A nanobody against dehydrogenase/reductase SDR family member 11

The starting design is a 118-residue nanobody that sits against a helix of its target, dehydrogenase/reductase SDR family member 11 from Lygus hesperus, and reaches the neighbouring strands with its CDR3 loop. All structures and binding changes here are computational predictions, not measurements.

Target sequence: MSDLEGKVVIVTGASSGIGEAIVVQLVDAGLRVAGLARRIGRVEKLAQSLEGKKGALSPVKCDVSVEDEVKNAFAWVEANLGPPTALINNAGVLKQGVLTAHPVTV

Starting nanobody: QVQLVESGGGLVQPGGSLRLSCAASGFTFSSSNMNWYRQVPGQGLEWVTSITSGGYTVYADSVKGRFTVSRDNPKSTVSLQMNSLKPEDTGVYYCMAINRLYPNKKHWGQGTQVTVSS

A model of the two together, with the target as the first chain:
């Protein structure tokens, strides 16, 4: 777990119940999580509840079925959080396209 | 007190240009990543561009090649040059600052209106 602190992870479908649970576990482990969702209101509320934790959650509005929105979301993450080391594809439409050979699983 | 103040908005014809500016105070500007967002009527906020504390720039696909973001750390300002404006660029443009170490602490400006209409 200490080897993962500060690393950047993208989680799709972050407003779903499963996506939220994944995000909480990753933030508790010290990861910097970009939570992608089409509607970010629930992800924003979750991010507020996680303030002060070891890691952090950054909501990112993204419809993962739209290629340009995915490109924009990844560009935002790289600029504002740093290069992602893993992608957790909870929304079911994205393939692994991240920098790591070891995708994080829950 | 953190403050971000956007300026430079207005009404322009399609194909025209505007330059937005965002004046920052109350935080360490040189270590912050700066972002531009826009609010399109009836939609949520849309990310437009970022410039990192080190000067690296990224753009949304819809504005790439037309918009240029820059920063002046001594003056604590970030600017957005918008060329070849389209009606789809109409919206309220917001400047946002984020420190990479504390990404949940986002600071937002009040916004400046850009209207592209013939």
């Amino acid at each position: 777990m200490s080897d993962l602190e500060g690393k950047v992870v993208i989680v799709t479908g972050a407003s779903s119940g499963i996506g939220e649970a994944i995000v909480v576990q990753l933030v508790d482990a010290g990861l910097r999580v970009a939570g992608l969702a089409r509607r970010i209101g629930r992800v924003e509320k979750l991010a507020q509840s996680l303030e002060g934790k070891k890691g952090a959650l950054s909501p990112v509005k993204c419809d993962v079925s739209v290629e340009d929105e995915v490109k924009n979301a990844f560009a935002w993450v790289e600029a504002n959080l740093g290069p992602p080391t893993a992608l957790i594809n909870n929304a079911g439409v994205l393939k692994q396209g991240v920098l790591t050979a070891h995708p994080v699983t829950v | 007190q953190v403050q971000l103040v956007e300026s430079g908005g207005g009404l322009v014809q399609p194909g025209g240009s505007l330059r937005l500016s965002c004046a920052a105070s109350g935080f360490t500007f040189s270590s912050s990543n700066m972002n531009w967002y826009r609010q399109v009527p009836g939609q949520g906020l849309e990310w437009v561009t970022s410039i990192t504390s080190g000067g690296y720039t990224v753009y949304a696909d819809s504005v790439k090649g037309r918009f240029t973001v820059s920063r002046d750390n001594p003056k604590s300002t970030v600017s957005l040059q918008m060329n070849s404006l389209k009606p789809e660029d109409t919206g309220v443009y917001y400047c946002m600052a984020i420190n990479r170490l504390y990404p949940n602490k986002k600071h937002w400006g009040q916004g400046t209106q850009v209207t592209v209409s013939s």

Numbering is sequential along each chain, not an antibody scheme. Along the helix, the binder's Asn35 and Ser50 hydrogen-bond to target Asn80, Tyr37 to target Trp76, and Asn33 to the backbone of target Ala79. Binder Trp47, Thr52, Val58 and Ile98 rest against the same helix, while Asp61 lies near the like-charged target Asp68. In CDR3, Pro103 meets target Ala56 and Leu81, and Arg100 makes a backbone hydrogen bond with target Arg32, bringing their positive charges close. Every change is made to the binder and compared with the baseline, the best design so far.

1. Problem: What happens on changing valine 58 to aspartate in CDR2? Solution: The change is predicted to impair binding severely. Val58 lies against target Ala75, and without it the model cannot place the binder reliably. Pressing a carboxylate against a methyl group probably strips away water with no polar partner in return.

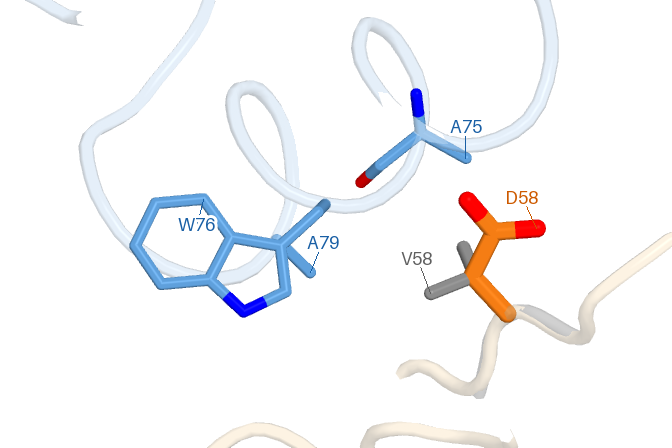
Valine 58 to aspartate, overlaid on the baseline pose near target Ala75, Trp76 and Ala79, with the old side chain gray, the new one orange and target residues blue. Each close-up shows one of several predicted models, with close polar atoms joined by dashes; only those that persist from model to model count as bonds in the text.

2. Problem: How does a variant fare with asparagine 33 to histidine in CDR1 and serine 50 to tyrosine in CDR2? Solution: Together they are predicted to impair binding greatly. The original residues hydrogen-bond to the target's Ala79 backbone and Asn80, respectively, and the variant has no dependable docking position. The rings may crowd the helix, though neither can be blamed individually.

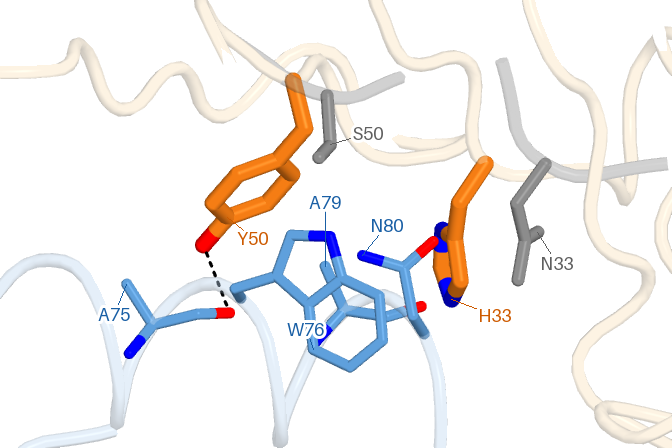
Asparagine 33 to histidine and serine 50 to tyrosine, with target Ala75, Trp76, Ala79 and Asn80.

3. Problem: What follows from asparagine 99 to aspartate in CDR3? Solution: This is predicted to improve binding, and the variant becomes the baseline. Neither residue contacts the target consistently, but the close approach of like charges between binder Arg100 and target Arg32 disappears. The new negative charge may act indirectly by reorienting its neighbour.

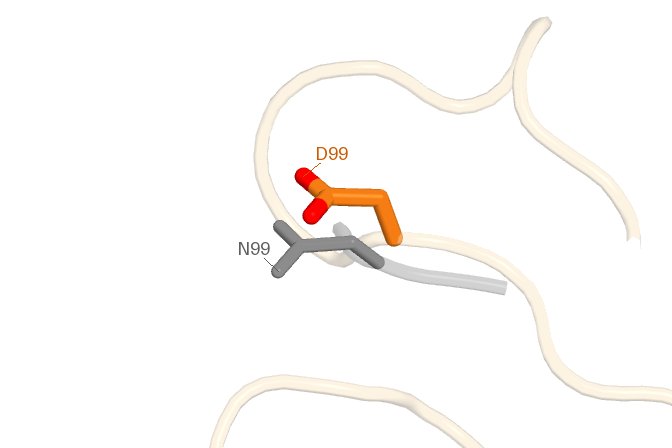
Asparagine 99 to aspartate, with no target residue near enough to draw.

4. Problem: What is the effect of lysine 106 to histidine in CDR3? Solution: The model predicts impaired binding. Lys106 grazes target Pro59, whereas histidine finds no lasting partner. Binder Pro103 gains a backbone hydrogen bond with target Ser58, so the contacts do not readily explain the decline.

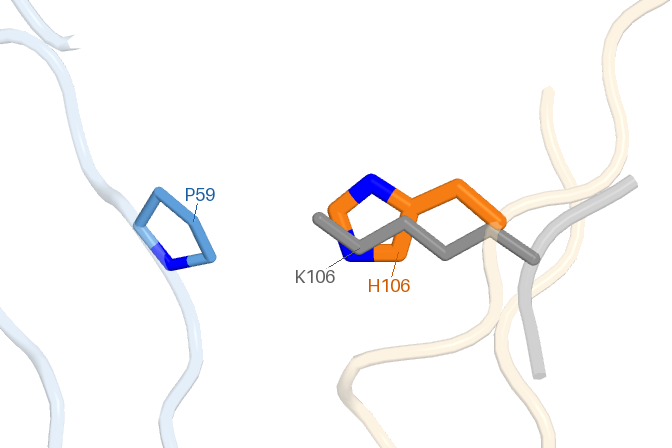
Lysine 106 to histidine, beside target Pro59.

5. Problem: How does asparagine 35 to methionine in CDR1 affect the design? Solution: It is predicted to impair binding sharply. Asn35 hydrogen-bonds to target Asn80, and with methionine the binder's placement becomes uncertain. A longer, nonpolar side chain probably leaves the target's amide short of a partner.

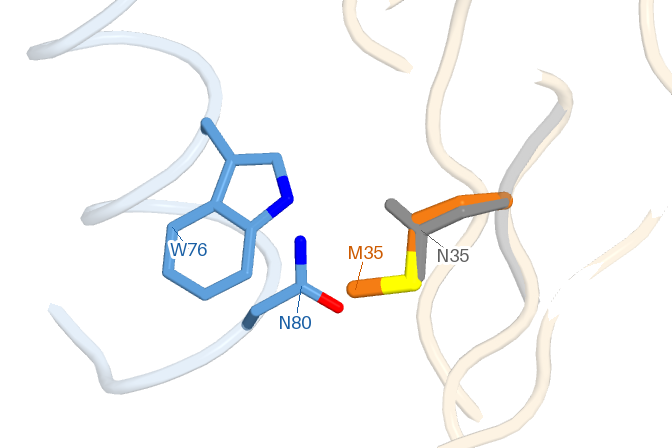
Asparagine 35 to methionine, overlaid on the baseline pose near target Trp76 and Asn80.

6. Problem: What comes of serine 50 to glutamine in CDR2? Solution: Binding is predicted to be badly impaired. Serine's hydroxyl bonds to target Asn80, but the glutamine variant yields no trustworthy complex. Glutamine can also form hydrogen bonds, so size is the likelier trouble, consistent with the earlier variant carrying tyrosine here.

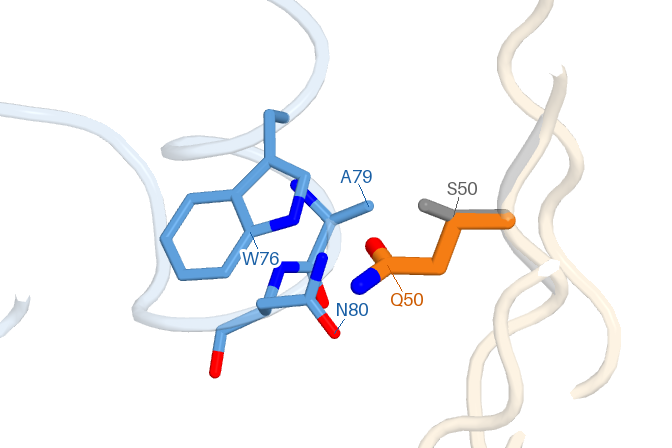
Serine 50 to glutamine, overlaid on the baseline pose near target Trp76, Ala79 and Asn80.

7. Problem: What happens with threonine 52 to asparagine in CDR2? Solution: The change is predicted to improve binding and is carried forward. Asparagine leans on target Ala79 as threonine does, and binder Tyr56 now settles against target Glu78. The benefit may come from a small adjustment of the loop that brings this ring to the helix.

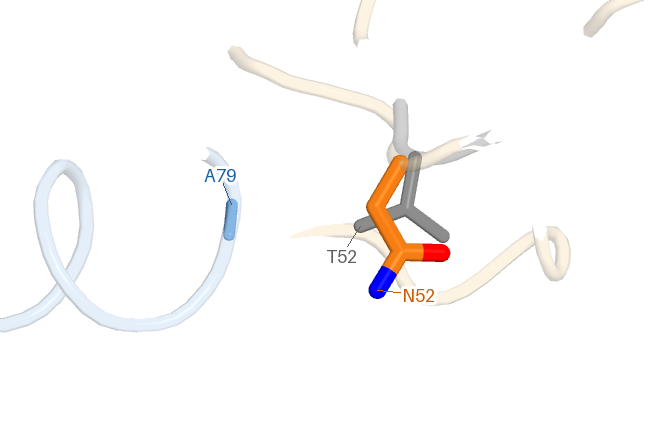
Threonine 52 to asparagine, beside target Ala79.

8. Problem: How does tyrosine 102 to serine in CDR3 turn out? Solution: It is predicted to impair binding heavily. Tyr102 only brushes target Arg32, and serine makes no consistent contact. Yet the binder shifts, and its Trp47 loses touch with target Ala75. The ring may support the loop's shape, and through it the way the whole nanobody sits.

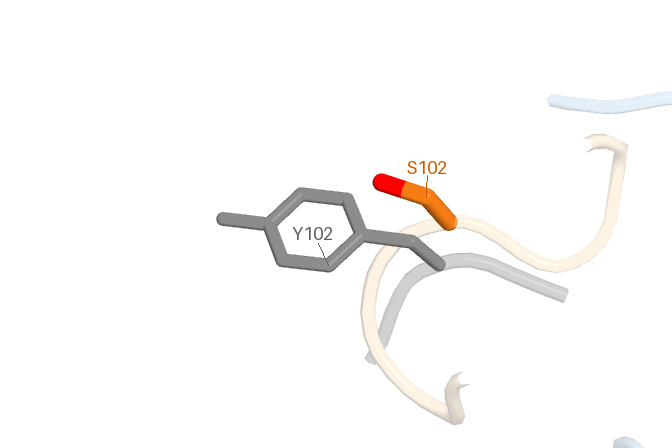
Tyrosine 102 to serine, with no target residue within drawing range.

9. Problem: What does asparagine 104 to phenylalanine in CDR3 do? Solution: This variant is predicted to impair binding. Asn104 makes only glancing contact with target Glu51, while phenylalanine lies against target Ala56 and Ser58. The added contact does not account for the loss; perhaps the loop accommodates a large ring poorly.

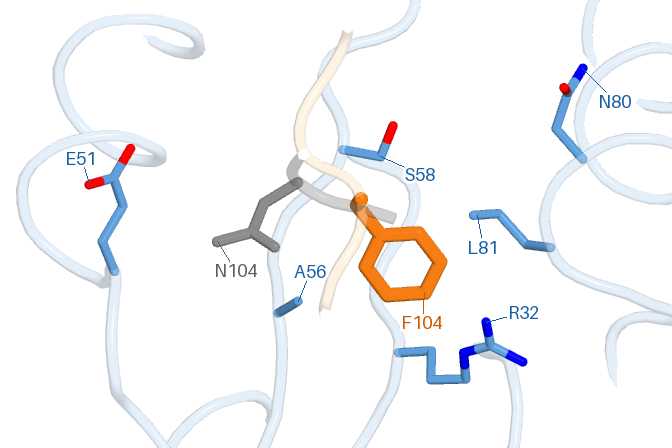
Asparagine 104 to phenylalanine, with target residues including Glu51, Ala56 and Ser58.

10. Problem: What results from serine 53 to threonine in CDR2 together with leucine 101 to aspartate in CDR3? Solution: The pair is predicted to improve binding, and both changes join the baseline. Position 53 has no regular target contact before or after. Leu101 skims target Arg32, whereas Asp101 forms a backbone hydrogen bond with it. An acidic residue plausibly suits this positive neighbourhood, but the credit cannot be divided between the changes.

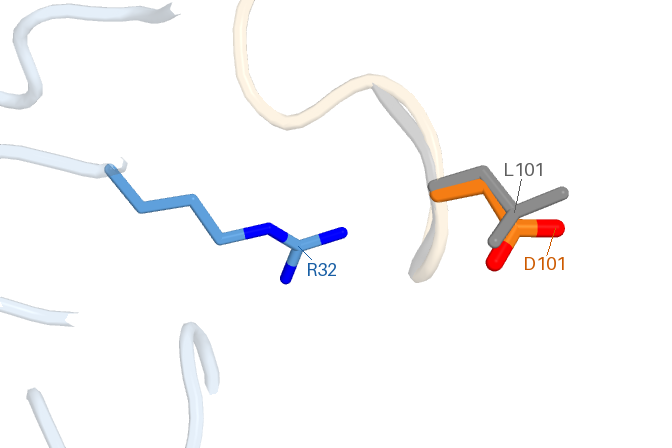
Leucine 101 to aspartate, beside target Arg32.

11. Problem: How does the design respond to asparagine 52 to phenylalanine in CDR2? Solution: The prediction is strongly impaired binding. In the current baseline Asn52 touches target Ala79 only lightly, and with phenylalanine no reliable arrangement emerges. Since threonine and asparagine both fit, the ring is probably too bulky: light contact need not mean spare room.

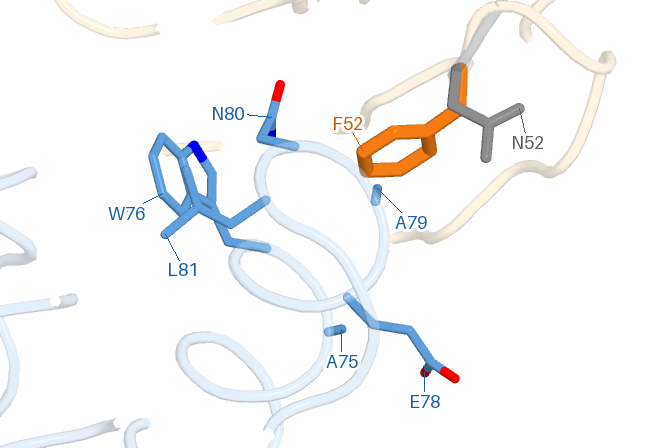
Asparagine 52 to phenylalanine, overlaid on the baseline pose near target residues including Glu78, Ala79 and Asn80.

12. Problem: What is the result of asparagine 104 to lysine in CDR3? Solution: Lysine is predicted to impair binding drastically. Asn104 sits at the fringe of target Glu51, Ala56 and Leu57. The variant docks differently, with Lys104 making a backbone hydrogen bond to target Arg32. Taken with the phenylalanine result, this suggests that the original arrangement prefers a compact residue here.

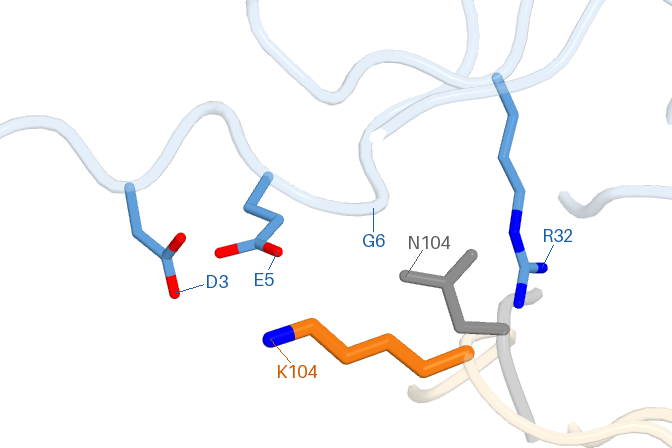
Asparagine 104 to lysine, with the earlier binder overlaid on the variant's pose near target Asp3, Glu5, Gly6 and Arg32.

13. Problem: What follows from tyrosine 56 to phenylalanine in CDR2? Solution: Predicted binding is essentially unchanged, and the baseline keeps tyrosine. Either ring rests against target Glu78, so the contact seems to depend on the aromatic surface, with little help from the hydroxyl.

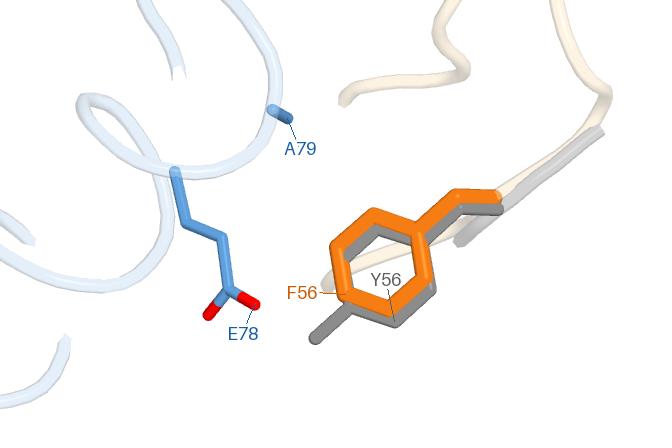
Tyrosine 56 to phenylalanine, with target Glu78 and Ala79.

14. Problem: How does asparagine 52 to lysine in CDR2 fare? Solution: This change is predicted to impair binding severely. In place of asparagine's light touch on target Ala79, the model finds no convincing fit at all. Although target Glu78 offers an opposite charge nearby, lysine, like phenylalanine, probably needs more space than the site has.

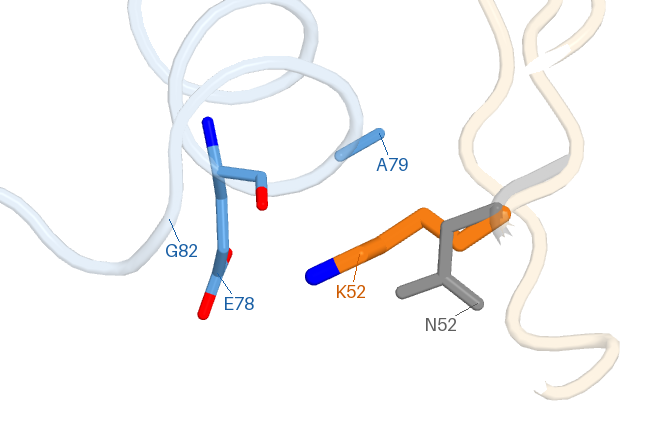
Asparagine 52 to lysine, overlaid on the baseline pose near target Glu78, Ala79 and Gly82.

15. Problem: What happens on changing asparagine 33 to serine in CDR1? Solution: Serine is predicted to impair binding. By now Asn33 lies against target Asn80 and hydrogen-bonds to its backbone. Ser33 still touches and bonds to that residue, though no longer through the backbone. Binder Asn52 sits more firmly on target Ala79, but binder Asp101 loses its bond with target Arg32. Asparagine's longer reach may hold the binder in better register.

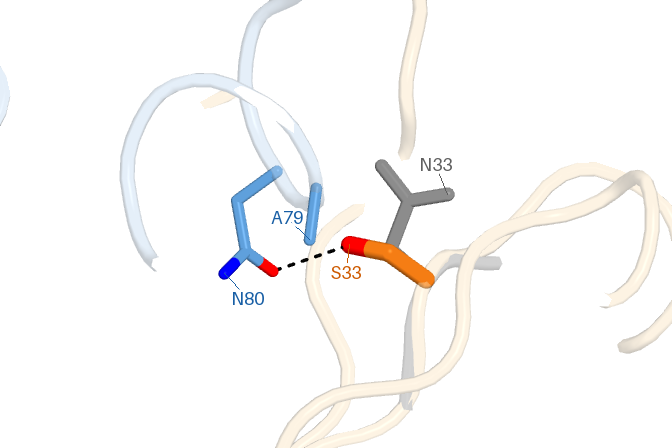
Asparagine 33 to serine, with target Ala79 and Asn80.

16. Problem: What is the effect of isoleucine 98 to valine combined with aspartate 101 to leucine, both in CDR3? Solution: The combination is predicted to impair binding. Ile98 fits against target Trp76 and Asn80, which the shorter valine scarcely reaches. Restoring Leu101 reduces the backbone hydrogen bond with target Arg32 to a faint touch. Either loss could matter, and this variant does not separate them.

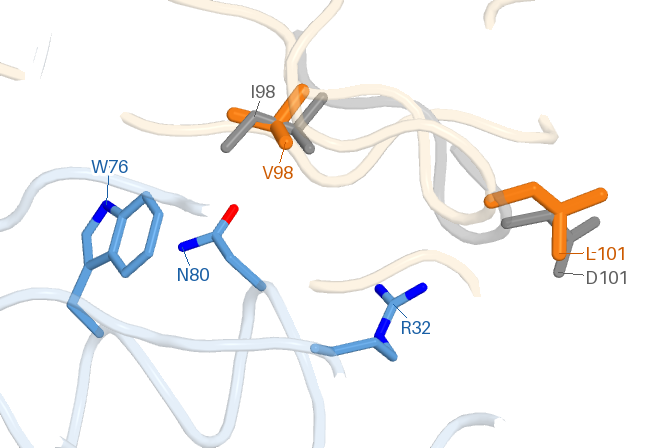
Isoleucine 98 to valine and aspartate 101 to leucine, with target Arg32, Trp76 and Asn80.

17. Problem: What does arginine 100 to serine in CDR3 do? Solution: The model predicts about the same binding, so arginine stays. Both residues make the backbone hydrogen bond with target Arg32, suggesting that the main chain does the work at this position.

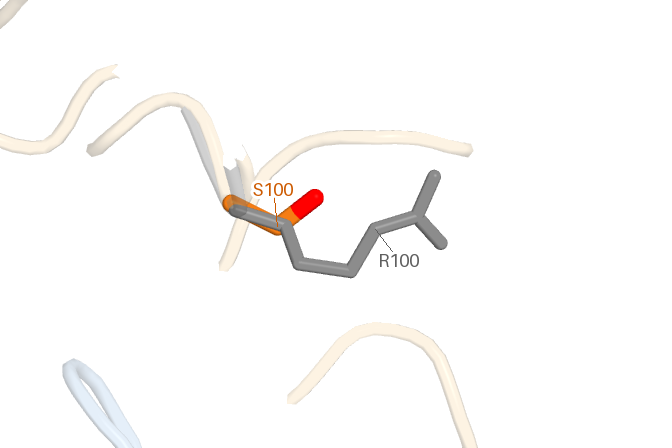
Arginine 100 to serine, with no target residue close enough to show.

18. Problem: How does tyrosine 59 to isoleucine in CDR2 turn out? Solution: It leaves predicted binding much as it is, and the baseline stands. Tyr59 just grazes target Asn72, and isoleucine has no persistent contact. That marginal touch appears to contribute little.

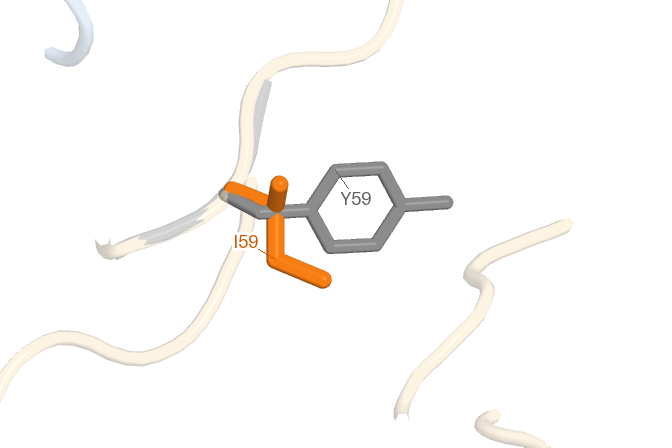
Tyrosine 59 to isoleucine, with no target residue near enough to draw.

The best design overall is variant 10, carrying threonine 52 to asparagine, serine 53 to threonine, asparagine 99 to aspartate and leucine 101 to aspartate. It is predicted to improve binding greatly over the start, and its interface is modelled with confidence.

Final nanobody: QVQLVESGGGLVQPGGSLRLSCAASGFTFSSSNMNWYRQVPGQGLEWVTSINTGGYTVYADSVKGRFTVSRDNPKSTVSLQMNSLKPEDTGVYYCMAIDRDYPNKKHWGQGTQVTVSS

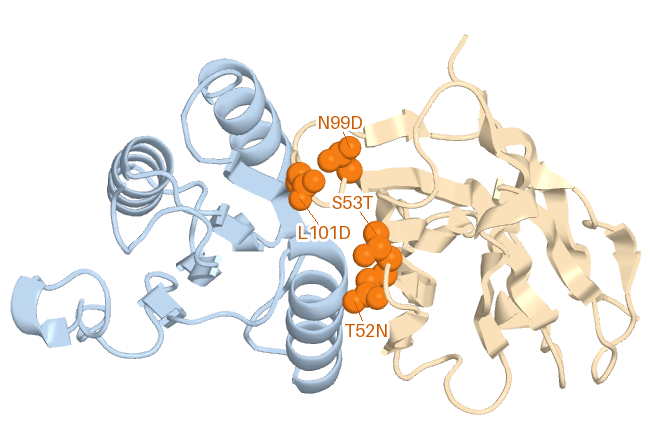
The final complex, with the target pale blue, the binder pale orange and the side chains that differ from the start as orange spheres.

Against this target, the predictions favor a close fit to the helix bearing Ala75, Trp76, Ala79 and Asn80. Target Asn80 is best served by compact polar partners: binder Asn33, Asn35 and Ser50. Around them the model favors nonpolar Val58 against target Ala75, a small residue at binder position 52, preferably asparagine, and an aromatic ring at 56 against target Glu78. Binder Ile98 meets target Trp76 and Asn80, though it is varied only in combination. Tyr37, Trp47, Asp61 and Pro103 also carry the interface but are never changed.

In CDR3, the predictions favor backbone hydrogen bonds from positions 100 and 101 to target Arg32, with aspartate at 99 and, less certainly, at 101. They also favor keeping Tyr102, Asn104 and Lys106 despite their sparse contacts, while positions 59 and 100 tolerate the substitutions tried. They argue against a negative charge at 58, a nonpolar residue at 35, loss of the ring at 102, and long or bulky side chains at 50, 52 and 104.